# Refining a minibinder against a head-to-tail stopper

The target was the head-to-tail stopper from Bclasvirinae.

Target sequence: MKWTRPEPGEYTAGPYKITRWMSAKGSGTPWFVDGPGVEIGWHATKDDAQAEAEDAALNRLGDDETAVVPIVGDVAEYAGLRCRISAVMATNDGQPLYCLVKPRGKRQCLLRSEFKVVMP

Starting binder: SRRELERMFAEFMRKVQAVAAKAGLSERTARRAERVAARFFLYLTNLSNKNNAEILLEYTKDELEEVVGDPEARRELYALMEELFDEVFN

Predicted complex (target, then binder):
Amino acid sequence: MKWTRPEPGEYTAGPYKITRWMSAKGSGTPWFVDGPGVEIGWHATKDDAQAEAEDAALNRLGDDETAVVPIVGDVAEYAGLRCRISAVMATNDGQPLYCLVKPRGKRQCLLRSEFKVVMP
Amino acid sequence: SRRELERMFAEFMRKVQAVAAKAGLSERTARRAERVAARFFLYLTNLSNKNNAEILLEYTKDELEEVVGDPEARRELYALMEELFDEVFN
Repeated sequence: MKWTRPEPGEYTAGPYKITRWMSAKGSGTPWFVDGPGVEIGWHATKDDAQAEAEDAALNRLGDDETAVVPIVGDVAEYAGLRCRISAVMATNDGQPLYCLVKPRGKRQCLLRSEFKVVMP
Repeated sequence: SRRELERMFAEFMRKVQAVAAKAGLSERTARRAERVAARFFLYLTNLSNKNNAEILLEYTKDELEEVVGDPEARRELYALMEELFDEVFN
């Protein structure tokens, strides 16, 4: 897995993002990792946060799914569920937030990397 | 600024952790709730459109309902998220 550093204190690799929050340093775990399959978000070191992401990625195998750009009404697969995309929200960094409605009506906002688009 | 975001994040997360502790949430439930809250902060502060931020808030409340079963704890967490929303979009 190849990590890049778009700015100080921020590391990315595919769908995974690691950010340093100096304000959490007093708790001993200033490194926050987010991405598919991540369970423990806060870590003491960058290396631990990277290891969490790499473990999560090993359970998923990467693919080029994110090249598909879905629209409202498209079906996504997330956490084993087929969800309808109800909104696509522009963000300041240009990575849209996707709002999904799960089969029982529960709702969740996700980044593109966190779900798969189901082709008809 | 980044320094102001860090202060806001620390204060928000401290309050979230206090609610979890007060409610006696299990370690696993507390960590899951904290992750949802941290994601809410990061997504909320990356939005400029207030209507989109209201959508995020509603959807995050649904997400928390799946994580935190204690209705008192959920109500307190919802209030913290609403307070943060007002602070960002006031």

Nothing here was measured in a laboratory: the structures and all changes in binding were computed predictions.

## Step 1: R35H

We begin on the binder's second helix, where R35H replaced an arginine that formed a salt bridge with target Asp34. The mutant was expected to be a weaker binder, so the starting design remained the current lead. His35 only grazed target Gly41, and losing the charge pair probably explained the setback.

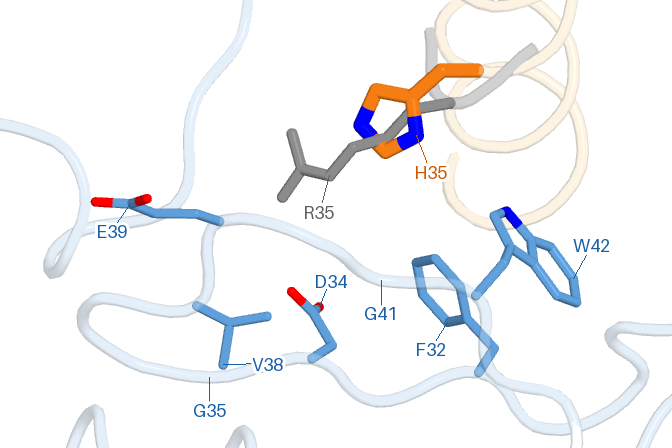
R35H, with the old side chain in gray, the new one in orange, and target residues including Asp34 and Gly41 in blue. The close-ups each come from a single predicted structure, whose polar contacts are dashed; only those that persist from model to model count as bonds in the text.

## Step 2: I55Y

On helix 3, I55Y put tyrosine in place of an isoleucine resting against target Met89. The prediction was a weaker binder, and isoleucine stayed. Tyr55 lay against target Ala87 and Cys99 instead, suggesting that the larger ring could not reproduce the fit against the methionine.

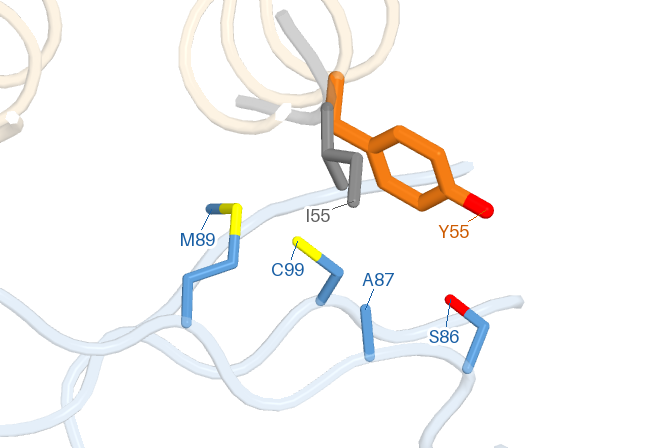
I55Y beside target Ala87, Met89 and Cys99.

## Step 3: E58V

Further along helix 3, E58V removed a glutamate that only brushed target Arg107. Predicted binding was about the same, and the mutation was not kept. Valine made equally marginal contact, so the negative charge apparently contributed little here.

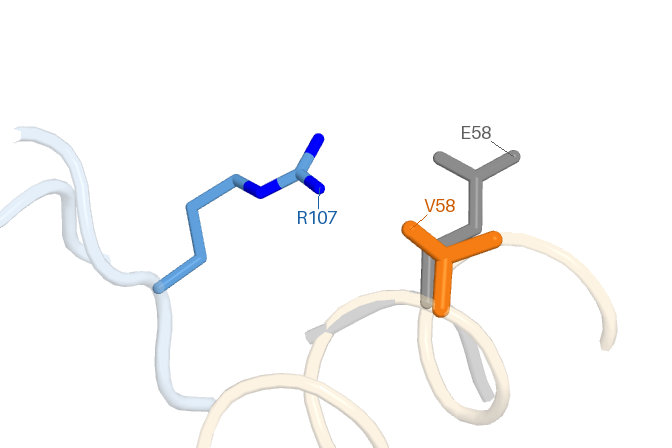
E58V near target Arg107.

## Step 4: E6D and Y59E

This step paired E6D on helix 1 with Y59E on helix 3. Binder Glu6 had touched target Trp21 and Ser23, while Tyr59 had hydrogen-bonded to target Ser86 and lain across Cys99, Arg107, Gln108 and Cys109.

The pair was expected to give a much weaker binder and was dropped. Asp6 scarcely reached target Trp21. Glu59 hydrogen-bonded to target Gln108 but lost Ser86 and Cys99, and the binder's loop lost contacts with target Thr91 and Asn92. Removing the broad aromatic ring was a plausible cause, although this step could not separate the mutations.

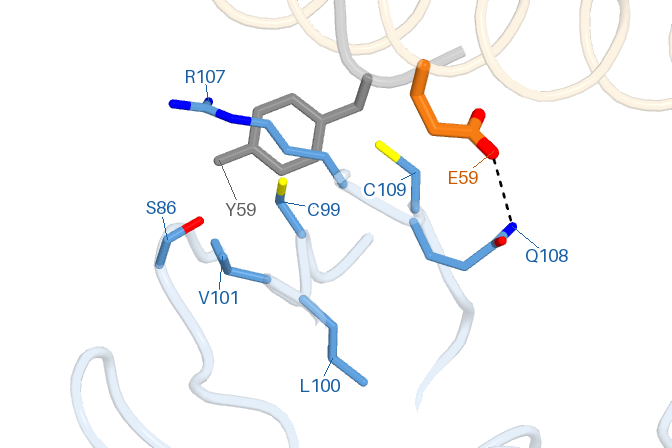
Y59E among target Ser86, Cys99, Arg107, Gln108 and Cys109.

## Step 5: F9Y and N46T

F9Y added a hydroxyl to a helix 1 ring that sat against target Trp21 and Trp42. N46T changed the asparagine ending helix 2, which made a network of hydrogen bonds with target Asn92 and Asp93.

A far weaker binder was predicted, and neither mutation survived. The complex could not be modelled reliably, leaving no new contacts to inspect. Threonine may have disrupted the network, or the tyrosine hydroxyl may have fitted poorly beside the tryptophans.

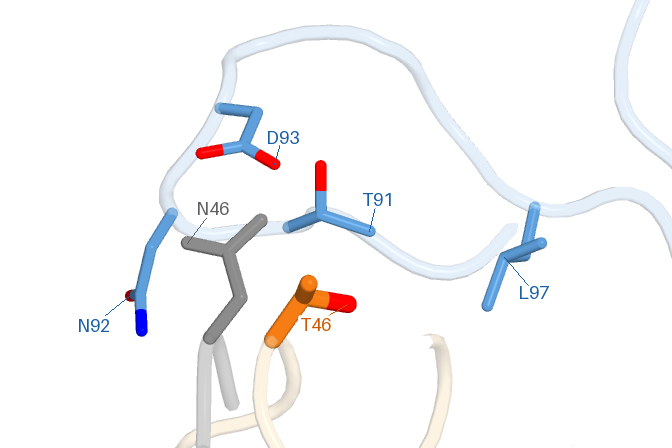
The site of N46T, with target Thr91, Asn92, Asp93 and Leu97.

## Step 6: Y59E and E65R

Y59E again removed the ring spanning target Cys99 and its neighbours, while E65R reversed a helix 3 charge paired with target Lys106. This variant was expected to be a much weaker binder and was set aside. Its placement on the target was too uncertain to interpret. Repulsion from the lysine was possible, but both variants carrying Y59E had fared badly, casting suspicion on the loss of tyrosine.

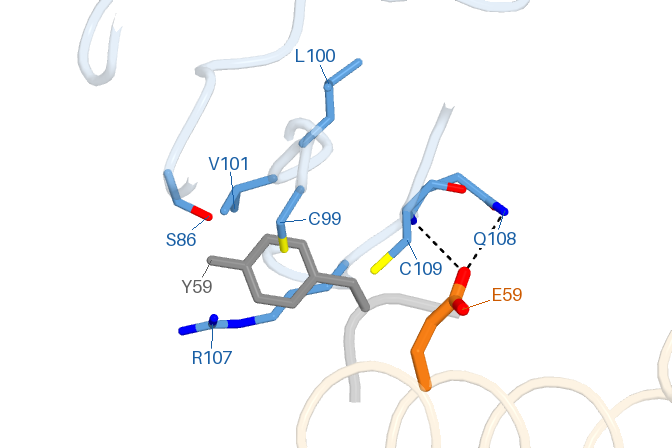
The site of Y59E, with target Ser86, Cys99 and Arg107 through Cys109.

## Step 7: T60F and L64I

T60F and L64I altered helix 3 residues that had no lasting contact with the target. Together they yielded a weaker predicted binder, leaving the current lead in place. Phe60 just reached target Cys109, and Ile64 stayed off the interface. Elsewhere, binder Arg39 lost its salt bridge to target Glu114, and binder Glu63 its hydrogen bond to target Gln108, perhaps because the helices had shifted.

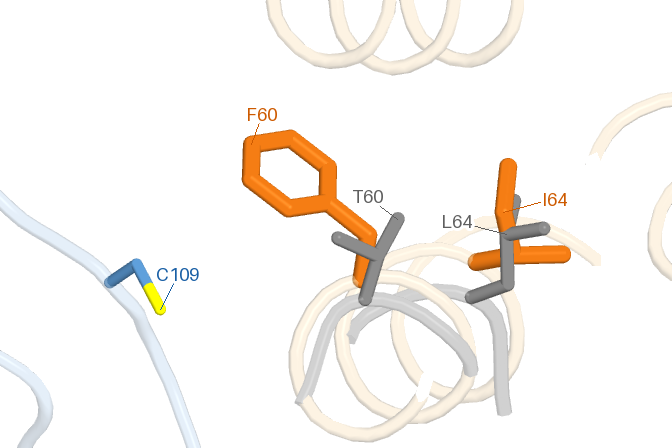
T60F and L64I, shown with target Cys109.

## Step 8: E34Q and Y43F

On helix 2, E34Q neutralized a glutamate with no regular target partner, and Y43F took the hydroxyl off a ring nestled against target Leu97 and Leu111. The result was expected to be a much stronger binder and became the current lead, carrying both mutations forward.

Phe43 met the same leucines, and Gln34 still had no steady partner, so the contacts did not explain the gain. Phenylalanine may have suited that greasy patch better, or removing a negative charge may have helped.

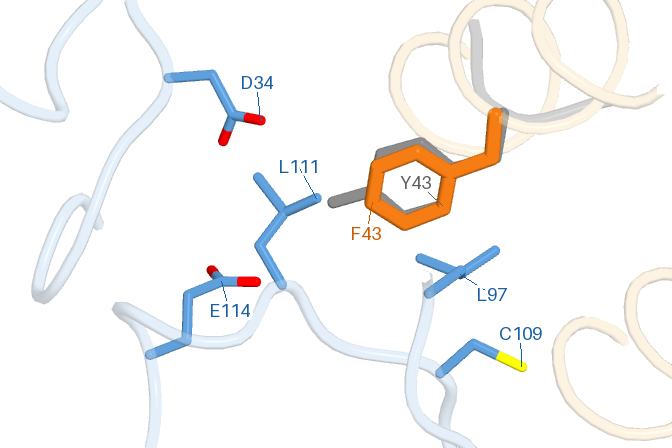
Y43F with target Leu97, Leu111, Asp34 and Glu114.

## Step 9: F9M

Back on helix 1, F9M replaced a phenylalanine that, in the current lead, leaned on target Trp42. A stronger binder was predicted, and the mutation was adopted. Met9 reached both Trp21 and Trp42 of the target, while binder Glu6 gained hydrogen bonds to target Ser23. A flexible hydrophobic chain probably settled against the tryptophans more easily than a rigid ring.

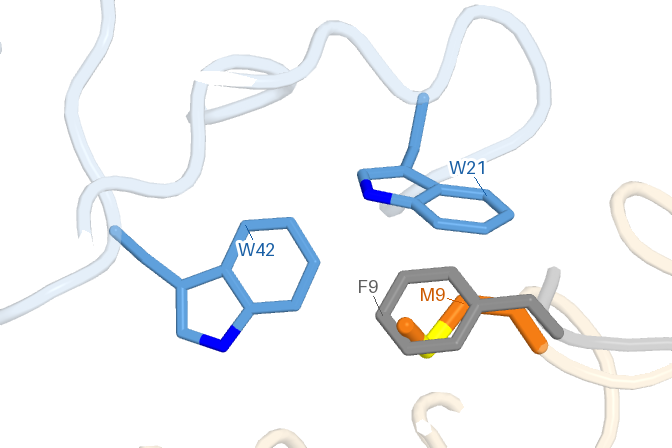
F9M beside target Trp21 and Trp42.

## Step 10: E6H and A10S

E6H and A10S both fell on helix 1. Binder Glu6 had rested on target Trp21 and Ser23 and hydrogen-bonded to Met22 and Ser23; binder Ala10 had touched the same serine.

The double mutant was expected to be a weaker binder and was discarded. His6 retained only target Trp21, Ser10 hydrogen-bonded to the backbone of target Met22, and binder Arg2 traded the backbone of target Arg20 for target Glu7. That rearrangement may have been costly, but neither mutation was tested alone.

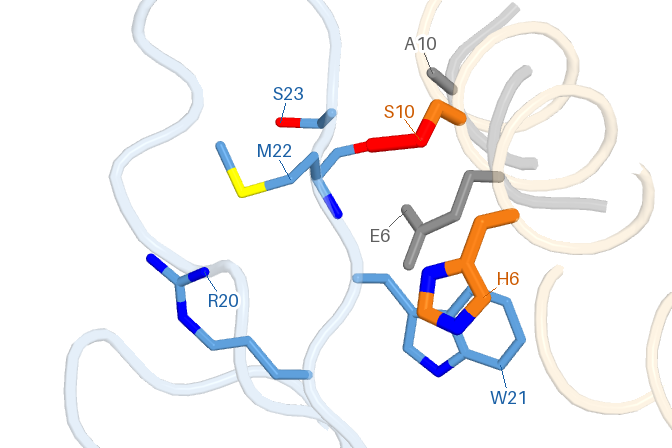
E6H and A10S alongside target Arg20 through Ser23.

## Step 11: R35H

R35H now returned in a different background, where the arginine bridged to target Asp34 and also contacted Val38 and Glu39. The variant was expected to be about as strong a binder as the current lead, which kept its arginine.

This time His35 hydrogen-bonded to target Asp34 and the Glu39 backbone, and settled against Phe32, Val38, Glu39 and Gly41. Binder Arg28 also gained a salt bridge to target Glu39. These contacts plausibly supplied the compensation missing in step 1: a mutation's effect depended on its surroundings.

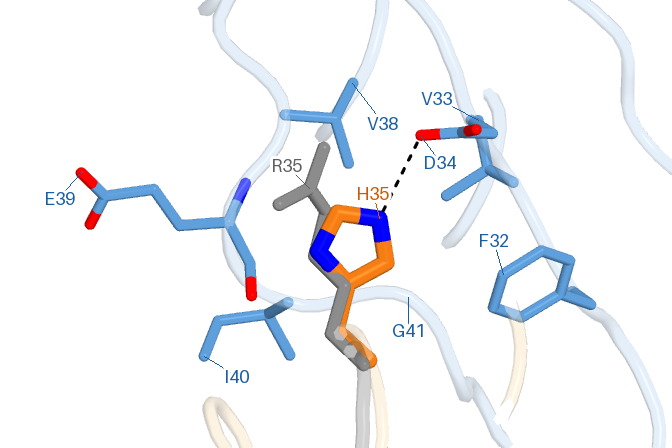
R35H among target Phe32, Asp34, Val38, Glu39 and Gly41.

## Step 12: I55V

I55V trimmed a carbon from the helix 3 isoleucine lying against target Met89. Expected binding hardly changed, and isoleucine was retained. Valine preserved the methionine contact that tyrosine had lost, suggesting that a compact, branched hydrophobic residue was enough.

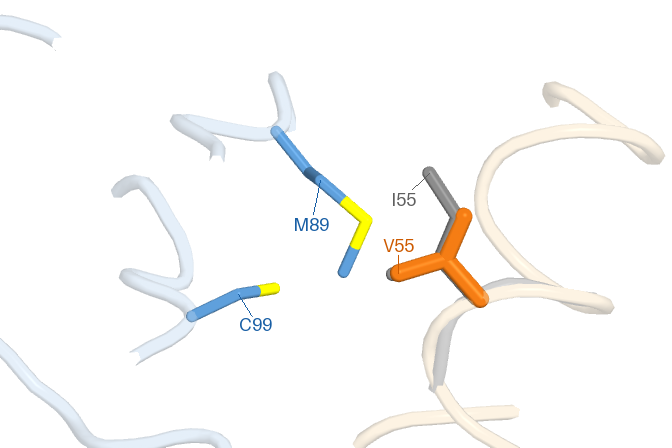
I55V near target Met89 and Cys99.

## Step 13: E6R and L47V

E6R reversed the binder's charge beside target Trp21, Met22 and Ser23. L47V shortened a leucine in the loop after helix 2, where it touched target Thr91 and Leu97.

The prediction was a far weaker binder, so the current lead stood. Arg6 turned to a salt bridge with target Glu7, Val47 only skimmed the target, and binder Met9 lost target Trp42. Looser packing at either site could have been responsible.

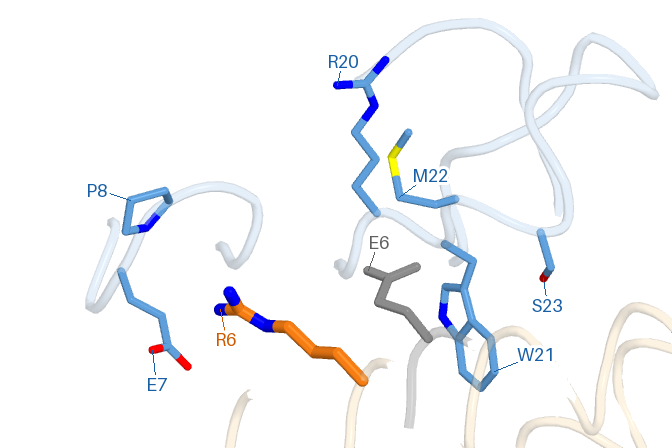
E6R with target Glu7, Trp21, Met22 and Ser23.

## Step 14: E6D

E6D, now alone, shortened the glutamate that lay against target Trp21 and hydrogen-bonded to Met22 and Ser23. This design was expected to be a stronger binder and took over as the current lead.

Asp6 sat against target Trp21 and Met22 without those hydrogen bonds, so the contacts offered no clear explanation. A shorter acid may simply have cost less to hold in place. The result also pointed toward Y59E as the problem in step 4, though the background differed.

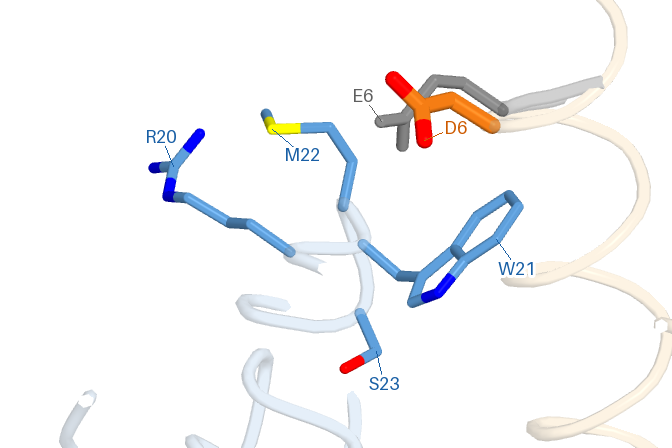
E6D beside target Arg20, Trp21, Met22 and Ser23.

## Step 15: L47S and N52V

L47S made the loop residue against target Leu97 small and polar, while N52V changed a helix 3 asparagine touching target Met89. A much weaker binder was expected, and both were rejected.

Val52 still met target Met89. Ser47 made a backbone hydrogen bond to target Asn92 but gave up Leu97, and binder Ser48 switched from target Asn92 to the Ala90 backbone. Read with step 13, this suggested that the loop needed leucine's hydrophobic reach, although position 47 was never mutated alone.

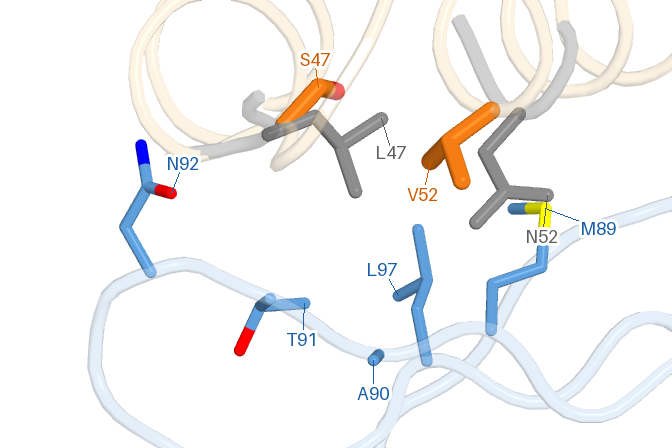
L47S and N52V with target Met89, Ala90, Asn92 and Leu97.

## Step 16: M9F and Q34E

M9F and Q34E restored two starting residues. Binder Met9 had contacted target Trp21 and Trp42, and binder Gln34 had just grazed the latter. The reversion was expected to be a far weaker binder and was not kept.

Phe9 touched both tryptophans and Glu34 even gained a salt bridge to target Lys25, but binder Ala38 lost target Trp42. The large drop, compared with the more moderate gain from F9M, hinted that Gln34 mattered too.

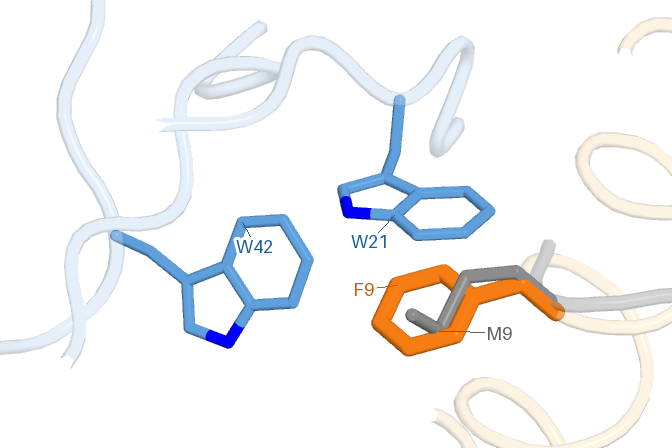
M9F beside target Trp21 and Trp42.

## What the predictions favored

The best design came from step 14. It carried E6D, F9M, E34Q and Y43F, had a confidently modelled interface, and was expected to be a much stronger binder than the starting design.

Final binder: SRRELDRMMAEFMRKVQAVAAKAGLSERTARRAQRVAARFFLFLTNLSNKNNAEILLEYTKDELEEVVGDPEARRELYALMEELFDEVFN

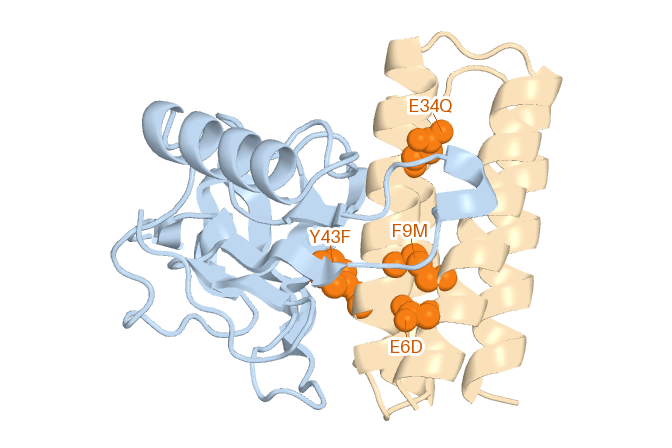
The final complex, with the target in pale blue, the binder in pale orange, and side chains that differ from the start as orange spheres.

On helix 1, the predictions favored flexible, hydrophobic Met9 against target Trp21 and Trp42, with a short acid at binder position 6. On helix 2, they favored Phe43 against target Leu97 and Leu111 together with neutral Gln34. Binder Arg35 and Arg39 complemented target Asp34, although histidine could serve at 35 in one background.

Around the binder's loop, the favored arrangement kept Asn46 hydrogen-bonded to target Asn92 and Asp93, and Leu47 against target Leu97. Helix 3 did best with isoleucine or valine at 55 beside target Met89, and Tyr59 spread over the target's Cys99 patch. Its acidic Asp62, Glu65 and Glu66 paired with target Arg107, Lys106 and Lys102, though none was tested alone.

The predictions argued against tyrosine at binder position 55 and, on the less certain evidence of paired mutations, against histidine or arginine at 6, smaller residues at 47 and glutamate at 59. New salt bridges and hydrogen bonds appeared even in much weaker predicted binders, so they were a poor reason to give up well-fitted hydrophobic packing.